Side-chain replacements in a nanobody against a DUF1905 protein

This site on a DUF1905 domain-containing protein from Campylobacterota mixes aromatic rings, polar strand residues and positive charges. A binder has to cover the greasy parts without burying polar groups that lack partners.

Target sequence: MCNTIQKSYKFKSVLIQPNGWVFAPLPSSLKIEAVHPFGRTPIVATIDNNSWNTSIWTQKDGQSMIAIPKKIRGSLCKGDTVKIKFIFDHDRFV

Starting nanobody: QVQLQESGGGLVAAGGSLRLSCAASGNISIFMVMGWYRQAPGKERELVASIFSNGRTDYADSVKGRFTISRDNAKNTVYLAMASLKPEDTAVYYCAALRLLDDDDYYSKDGYIVYWGQGTQVTVSS

This is the structural model for those sequences.
Amino acid sequence: MCNTIQKSYKFKSVLIQPNGWVFAPLPSSLKIEAVHPFGRTPIVATIDNNSWNTSIWTQKDGQSMIAIPKKIRGSLCKGDTVKIKFIFDHDRFV
Amino acid sequence: QVQLQESGGGLVAAGGSLRLSCAASGNISIFMVMGWYRQAPGKERELVASIFSNGRTDYADSVKGRFTISRDNAKNTVYLAMASLKPEDTAVYYCAALRLLDDDDYYSKDGYIVYWGQGTQVTVSS
């Protein structure tokens, strides 16, 4: 039968903090289609073996980003570089 | 549990104005973004306007220049000022707010909670 391998995406990002929340911007080359309100697309993200459920946030201008919670980022803050892996969580698209 | 309550909908003539209010039962500073969606009969729900915690606003192209979203943190209320209304603006308008989870519950949840109001009807007559 079809052996469907779940596609994973990897990128480096410099953390930003535009509104009190810490975010990792996605590369502009990744085009993300919003499927939930407020431009959200469900994913499972991973930094350094720490995985968590979240969403990609896609703004009207097409800029996408991932919020990085305190428990995941630890001492990382605005200006630090992180490597992020994610997969789309299609079960949460509905 | 935060509740959102819309008000200000109704019947208005084309070219008229309305102001929608969305009062939250709690402190709106917990929301990364609040906004307004609308749904006309037979159509998908669409984003009308949103306002982020840092004050940035986004608008659907169809309402740019006519609608203004704003908030009053002291009153825990978000507003949608609608001017130059057209029959195409006829819809049920829903207030929505999104809270990011950044605390101890993080690993067991979807990473966010979306709150919705019950909706308020806006009808624009010619």
């Amino acid at each position: 039968m079809c052996n469907t391998i779940q596609k994973s995406y990897k990128f480096k990002s410099v953390l930003i903090q535009p509104n009190g929340w810490v975010f990792a911007p996605l590369p502009s080359s990744l085009k993300i289609e919003a499927v939930h309100p407020f431009g959200r697309t469900p994913i499972v993200a991973t930094i350094d073996n720490n995985s968590w459920n979240t969403s990609i946030w896609t703004q009207k201008d097409g800029q996408s980003m991932i919020a990085i919670p305190k428990k995941i980022r630890g001492s990382l803050c605005k200006g630090d570089t992180v490597k992020i892996k994610f997969i789309f969580d299609h079960d949460r698209f509905v | 549990q935060v509740q959102l309550q819309e008000s200000g909908g109704g019947l208005v003539a084309a070219g008229g104005s309305l102001r929608l209010s969305c009062a939250a039962s709690g402190n709106i500073s917990i929301f990364m973004v609040m906004g307004w969606y609308r749904q006309a009969p037979g159509k998908e729900r669409e984003l009308v306007a949103s306002i982020f915690s840092n004050g940035r606003t986004d608008y659907a192209d169809s309402v740019k220049g006519r609608f203004t979203i704003s908030r009053d943190n002291a009153k825990n209320t978000v507003y949608l000022a609608m001017a130059s209304l057209k029959p195409e603006d006829t819809a049920v308008y829903y207030c929505a707010a999104l809270r990011l989870l950044d605390d101890d519950d993080y690993y067991s949840k979807d990473g966010y909670i979306v709150y919705w109001g019950q909706g308020t009807q806006v009808t624009v007559s010619s």

Numbering runs sequentially along each chain, without an antibody scheme. All structures and binding outcomes here were predicted by a model, not measured.

Initially, the nanobody's V33, Y37, A96 and L98 surrounded target F38, while its long CDR3 reached from target W21 and W57 to K71 and R92. Each mutant was built on and compared with the baseline, the best design up to then. Residues belong to the nanobody unless marked as the target's.

With D110->N and Y112->I in CDR3, the mutant ranked worse. D110 had touched target R92, and Y112 had lain against target R40 and S55, hydrogen bonding to target H36 and R40. No reliable pose emerged, so the loss of the charge and the loss of the ring could not be told apart.

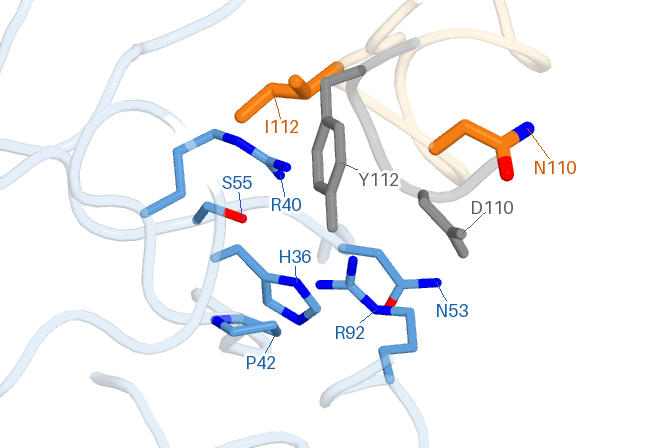
D110->N and Y112->I near target H36, R40, S55 and R92, with old side chains gray, new ones orange and target residues blue. Dashes in these pictures mark polar contacts in a single prediction; a bond that most other predictions lack is treated as absent in the text.

D104->I and Y112->F, also in CDR3, raised predicted affinity greatly, and this became the baseline. F112 still lay against target R40 and S55 without the tyrosine's hydrogen bonds, suggesting that the hydroxyl was dispensable. I104 gave up a salt bridge to target K71 and found no stable partner, but the backbones of Y106 and Y107 gained hydrogen bonds to target N53. The loop may have settled better, through either replacement or both.

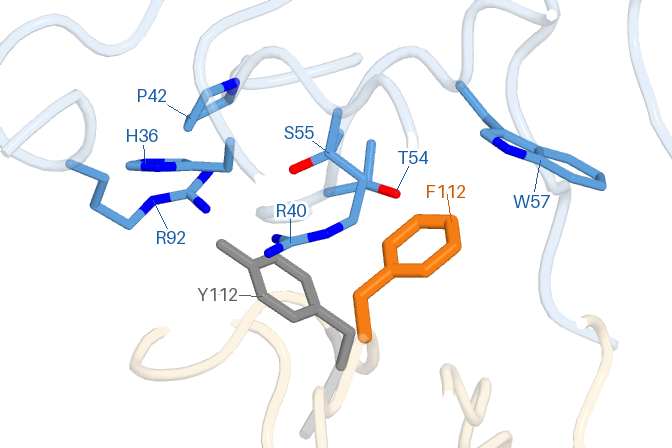
Y112->F beside target R40, S55 and W57.

D110->G with V114->I in CDR3 made the modelled interface deteriorate sharply. D110 had been touching target T54, hydrogen bonding to target S55 and forming a salt bridge with target R92; glycine offered only a backbone bond to that serine. Position 114 also shifted from target F38 to P37 and R40, so either loss could have mattered.

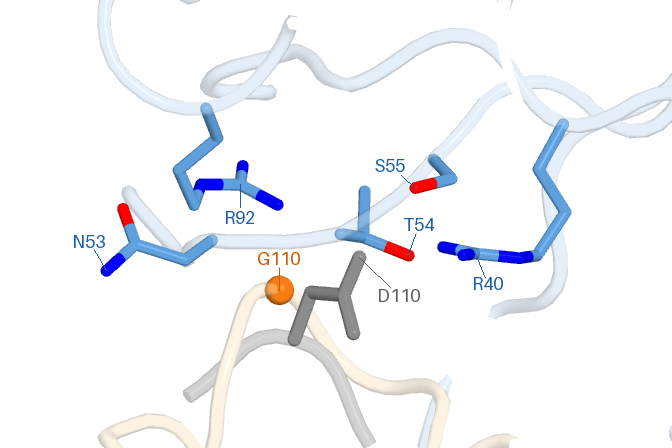
D110->G near target T54, S55 and R92.

Y107->L in CDR3 was favored by the calculation and carried forward. The tyrosine's backbone had bonded to target N53, whereas leucine made no persistent contact at this stage. L98 regained contact with target W57, but the contacts did not clearly explain the gain.

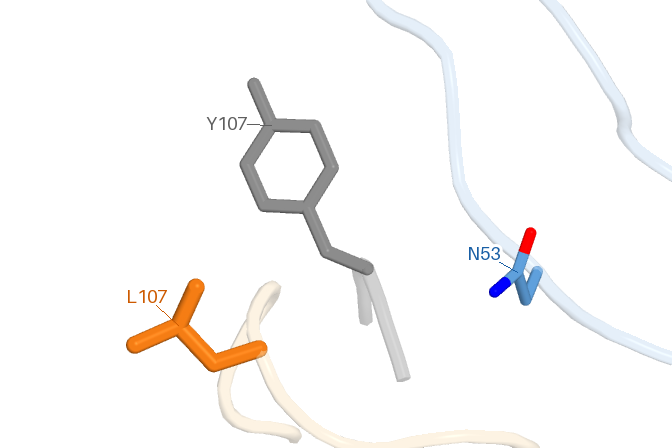
Y107->L beside target N53.

After A97->W at the base of CDR3, predicted affinity fell steeply. Alanine had only grazed target F38, and tryptophan found no lasting partner. F52, D110 and V114 lost contacts with target W57, T54 and F38 respectively, suggesting that the bulky ring disturbed its surroundings.

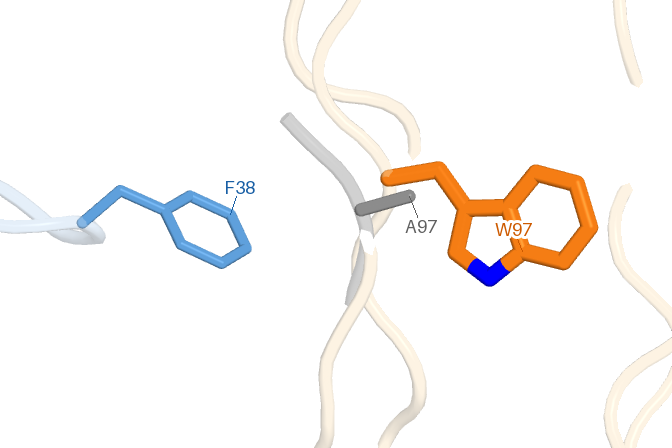
A97->W near target F38.

Combining G35->R in CDR1 with R56->F in CDR2 ranked far worse. The nanobody adopted a different pose: R35 paired with target D89, and F56 met target K71 and I72 in place of the old hydrogen bond to target Q59. G35 had sat at the edge of target F38, where a long side chain may not have fitted.

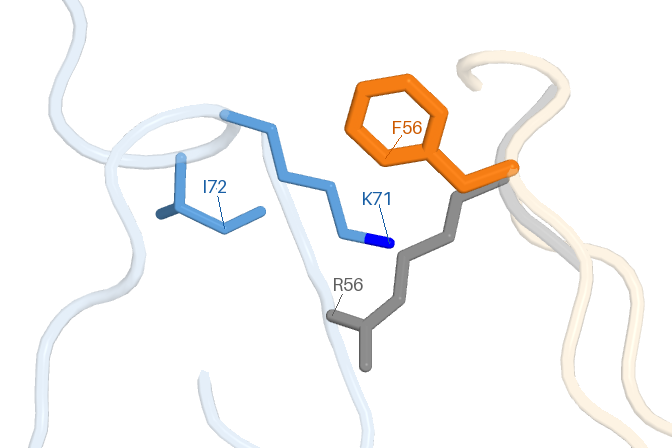
R56->F near target K71 and I72, with the old binder laid onto the new pose.

G111->P in CDR3 improved the modelled interface and joined the baseline. Glycine had merely brushed target N53, while proline rested against target T54. Its ring added contact surface and probably stiffened the loop between D110 and F112. Framework K64 also no longer sat near the like charge of target K60.

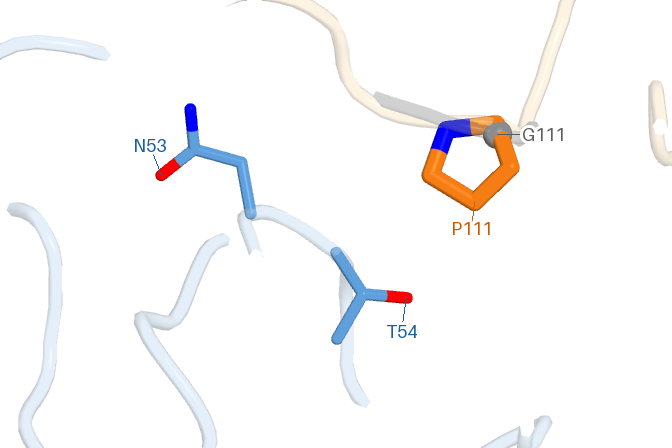
G111->P beside target N53 and T54.

For L98->F in CDR3, predicted affinity was much lower. Both side chains contacted target F38 and W57, while M32 lost target N19 and D110 gained a salt bridge to target R40. These contacts did not account for the drop, though the flat, larger ring may have fitted less well between the aromatics.

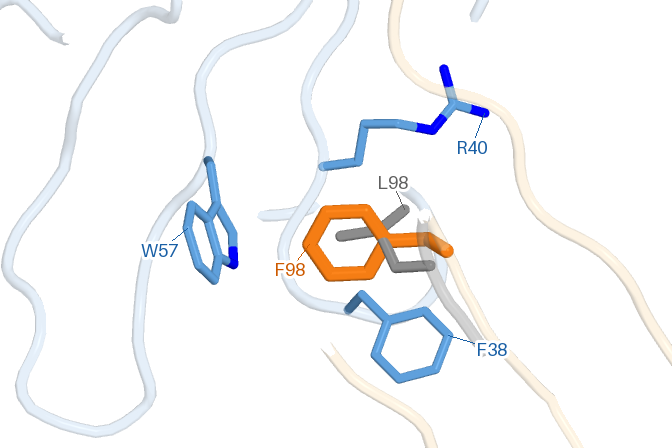
L98->F among target F38, R40 and W57.

The CDR3 pair Y106->D and K109->R ranked better and was kept. D106 gave up the tyrosine's packing on target W52 and P69 and its backbone bonds to target N53, and position 109 remained marginal. However, the backbones of L100 and D102 gained hydrogen bonds to target W21 and K70 respectively. The benefit seemed to come from a rearranged loop, with neither replacement isolated.

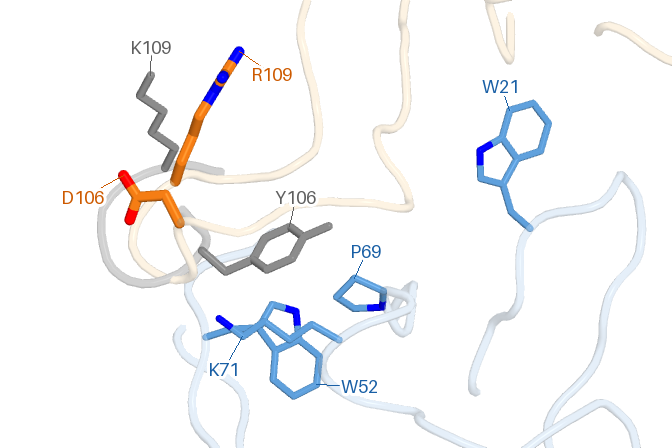
Y106->D and K109->R, with target W21, W52, P69 and K71.

P111->G together with F112->M was strongly disfavored by the calculation. Glycine lost the contact with target T54, and I104 came off target P69. Methionine reached the same target R40, S55 and W57 as phenylalanine, but both new residues were more flexible, which may have loosened the loop.

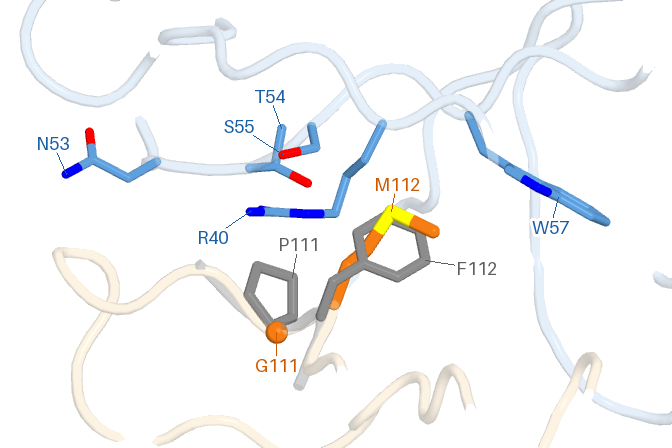
P111->G and F112->M near target R40, T54, S55 and W57.

R56->K in CDR2 left predicted affinity essentially unchanged, so the baseline stayed. Lysine preserved the positive charge and the hydrogen bond to target Q59.

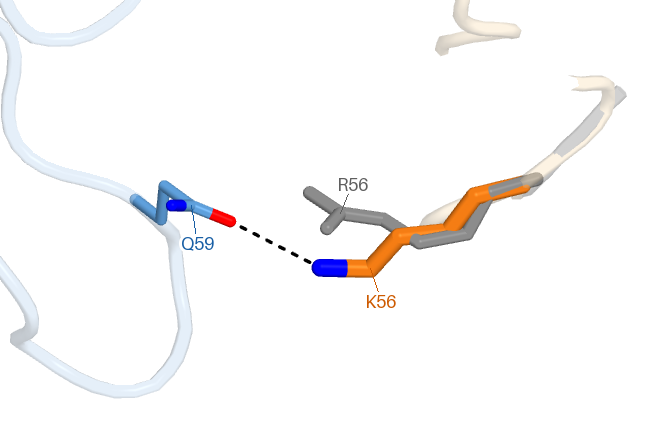
R56->K beside target Q59.

With G35->F and D110->V, the mutant ranked far worse, and the model could not place it confidently. Valine could not reproduce the aspartate's polar bonds to target S55 and R92, and phenylalanine may have crowded target F38. Without a dependable structure, both explanations remained conjecture.

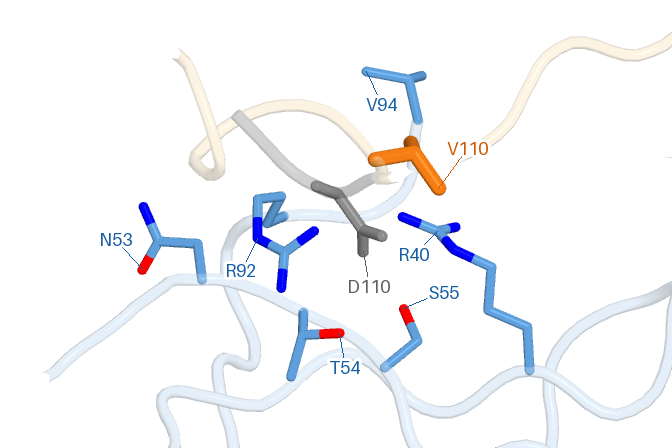
D110->V near target T54, S55 and R92.

R56->G with D105->S in CDR3 ranked about level and was not adopted. The hydrogen bond from R56 to target Q59 disappeared, and the backbone bond from position 105 to target K71 faded to a light touch. Neither appeared essential.

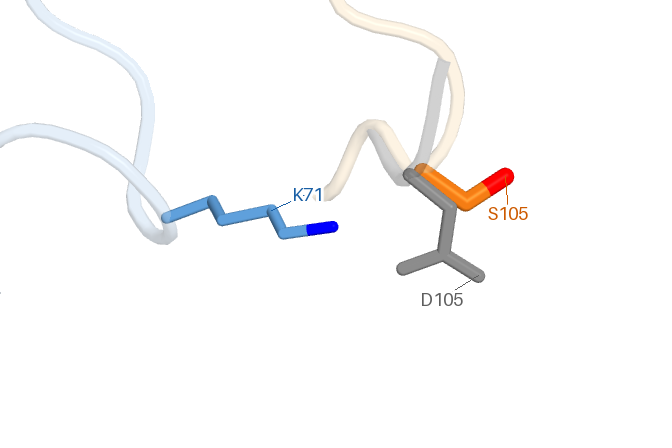
D105->S beside target K71.

F52->L in CDR2 made little difference to predicted affinity, and the baseline was retained. Leucine took over the contact with target W57, so an aliphatic side chain apparently served as well as a ring.

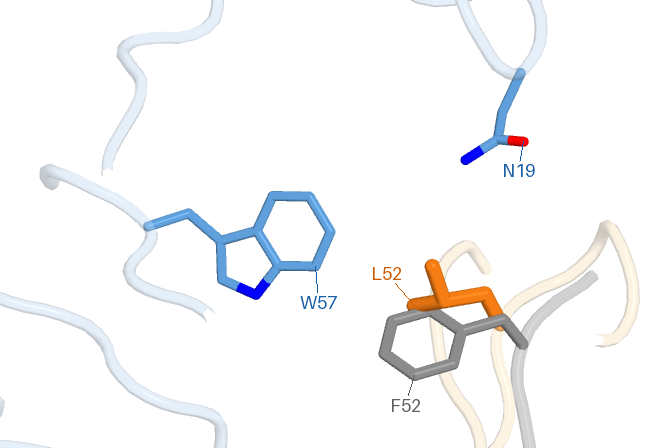
F52->L near target N19 and W57.

When D103->K and D110->L were introduced in CDR3, the modelled interface deteriorated badly. Position 103 stayed on the fringe of target K70, though now with a like charge. L110 touched target N53 instead of engaging target T54, S55 and R92, making the lost aspartate the likelier cause.

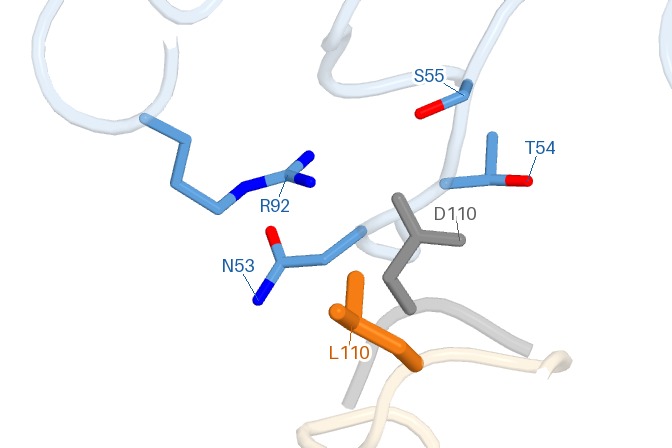
D110->L near target N53, T54, S55 and R92.

D110->L paired with F112->L was heavily disfavored by the calculation. It removed both the carboxylate facing target R92 and the ring covering target R40, S55 and W57. No trustworthy pose remained to show what the leucines did.

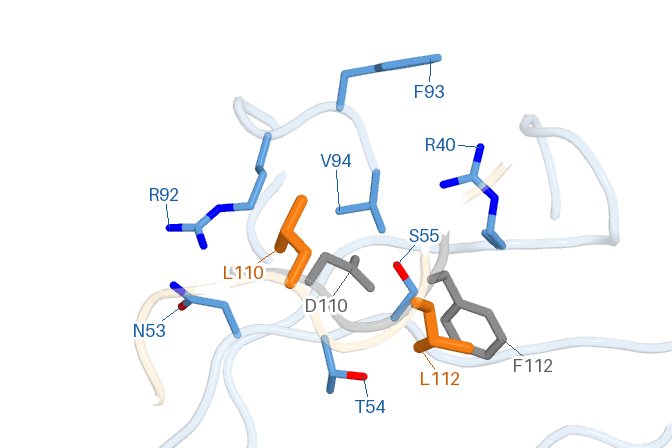
D110->L and F112->L near target R40, S55 and R92.

I104->D, a return to the starting residue, lowered predicted affinity substantially. Isoleucine had by now settled against target P69, while aspartate held no stable contact and did not recover the salt bridge to target K71. M32 and L100 also lost interactions with target W21. This single replacement suggested that a hydrophobic residue here helped position the loop.

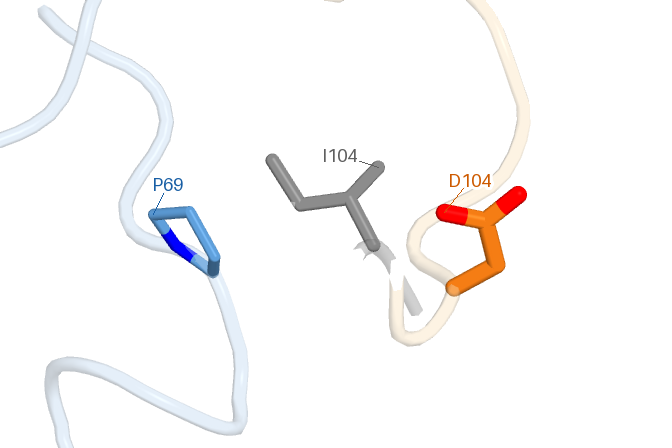
I104->D beside target P69.

The best design carried D104->I, Y106->D, Y107->L, K109->R, G111->P and Y112->F. It ranked far better than the start and had a confidently modelled interface, in which L107 now lay against target W52, K71 and I72.

Final nanobody: QVQLQESGGGLVAAGGSLRLSCAASGNISIFMVMGWYRQAPGKERELVASIFSNGRTDYADSVKGRFTISRDNAKNTVYLAMASLKPEDTAVYYCAALRLLDDIDDLSRDPFIVYWGQGTQVTVSS

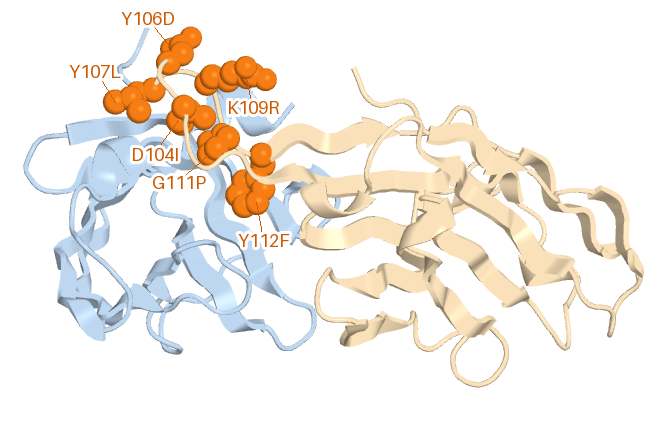
The whole final complex, with the target pale blue, the nanobody pale orange and side chains that differ from the start as orange spheres.

For this target, the predictions favored a snug hydrophobic surround for its F38, supplied by V33, Y37, A96, L98 and V114, with M32 and L100 covering its W21. In CDR3, they favored isoleucine at 104 against target P69, leucine at 107, and an aspartate, proline and phenylalanine at 110 to 112 along target T54 and S55 and the nearby arginines. Every mutant that lost D110 or the ring at 112 ranked worse, although each carried a second replacement.

Position 52 accepted leucine, 56 accepted lysine or glycine, and 105 accepted serine. The calculations argued against tryptophan at 97, phenylalanine at 98, aspartate at 104 and, on evidence from paired replacements only, large side chains at 35.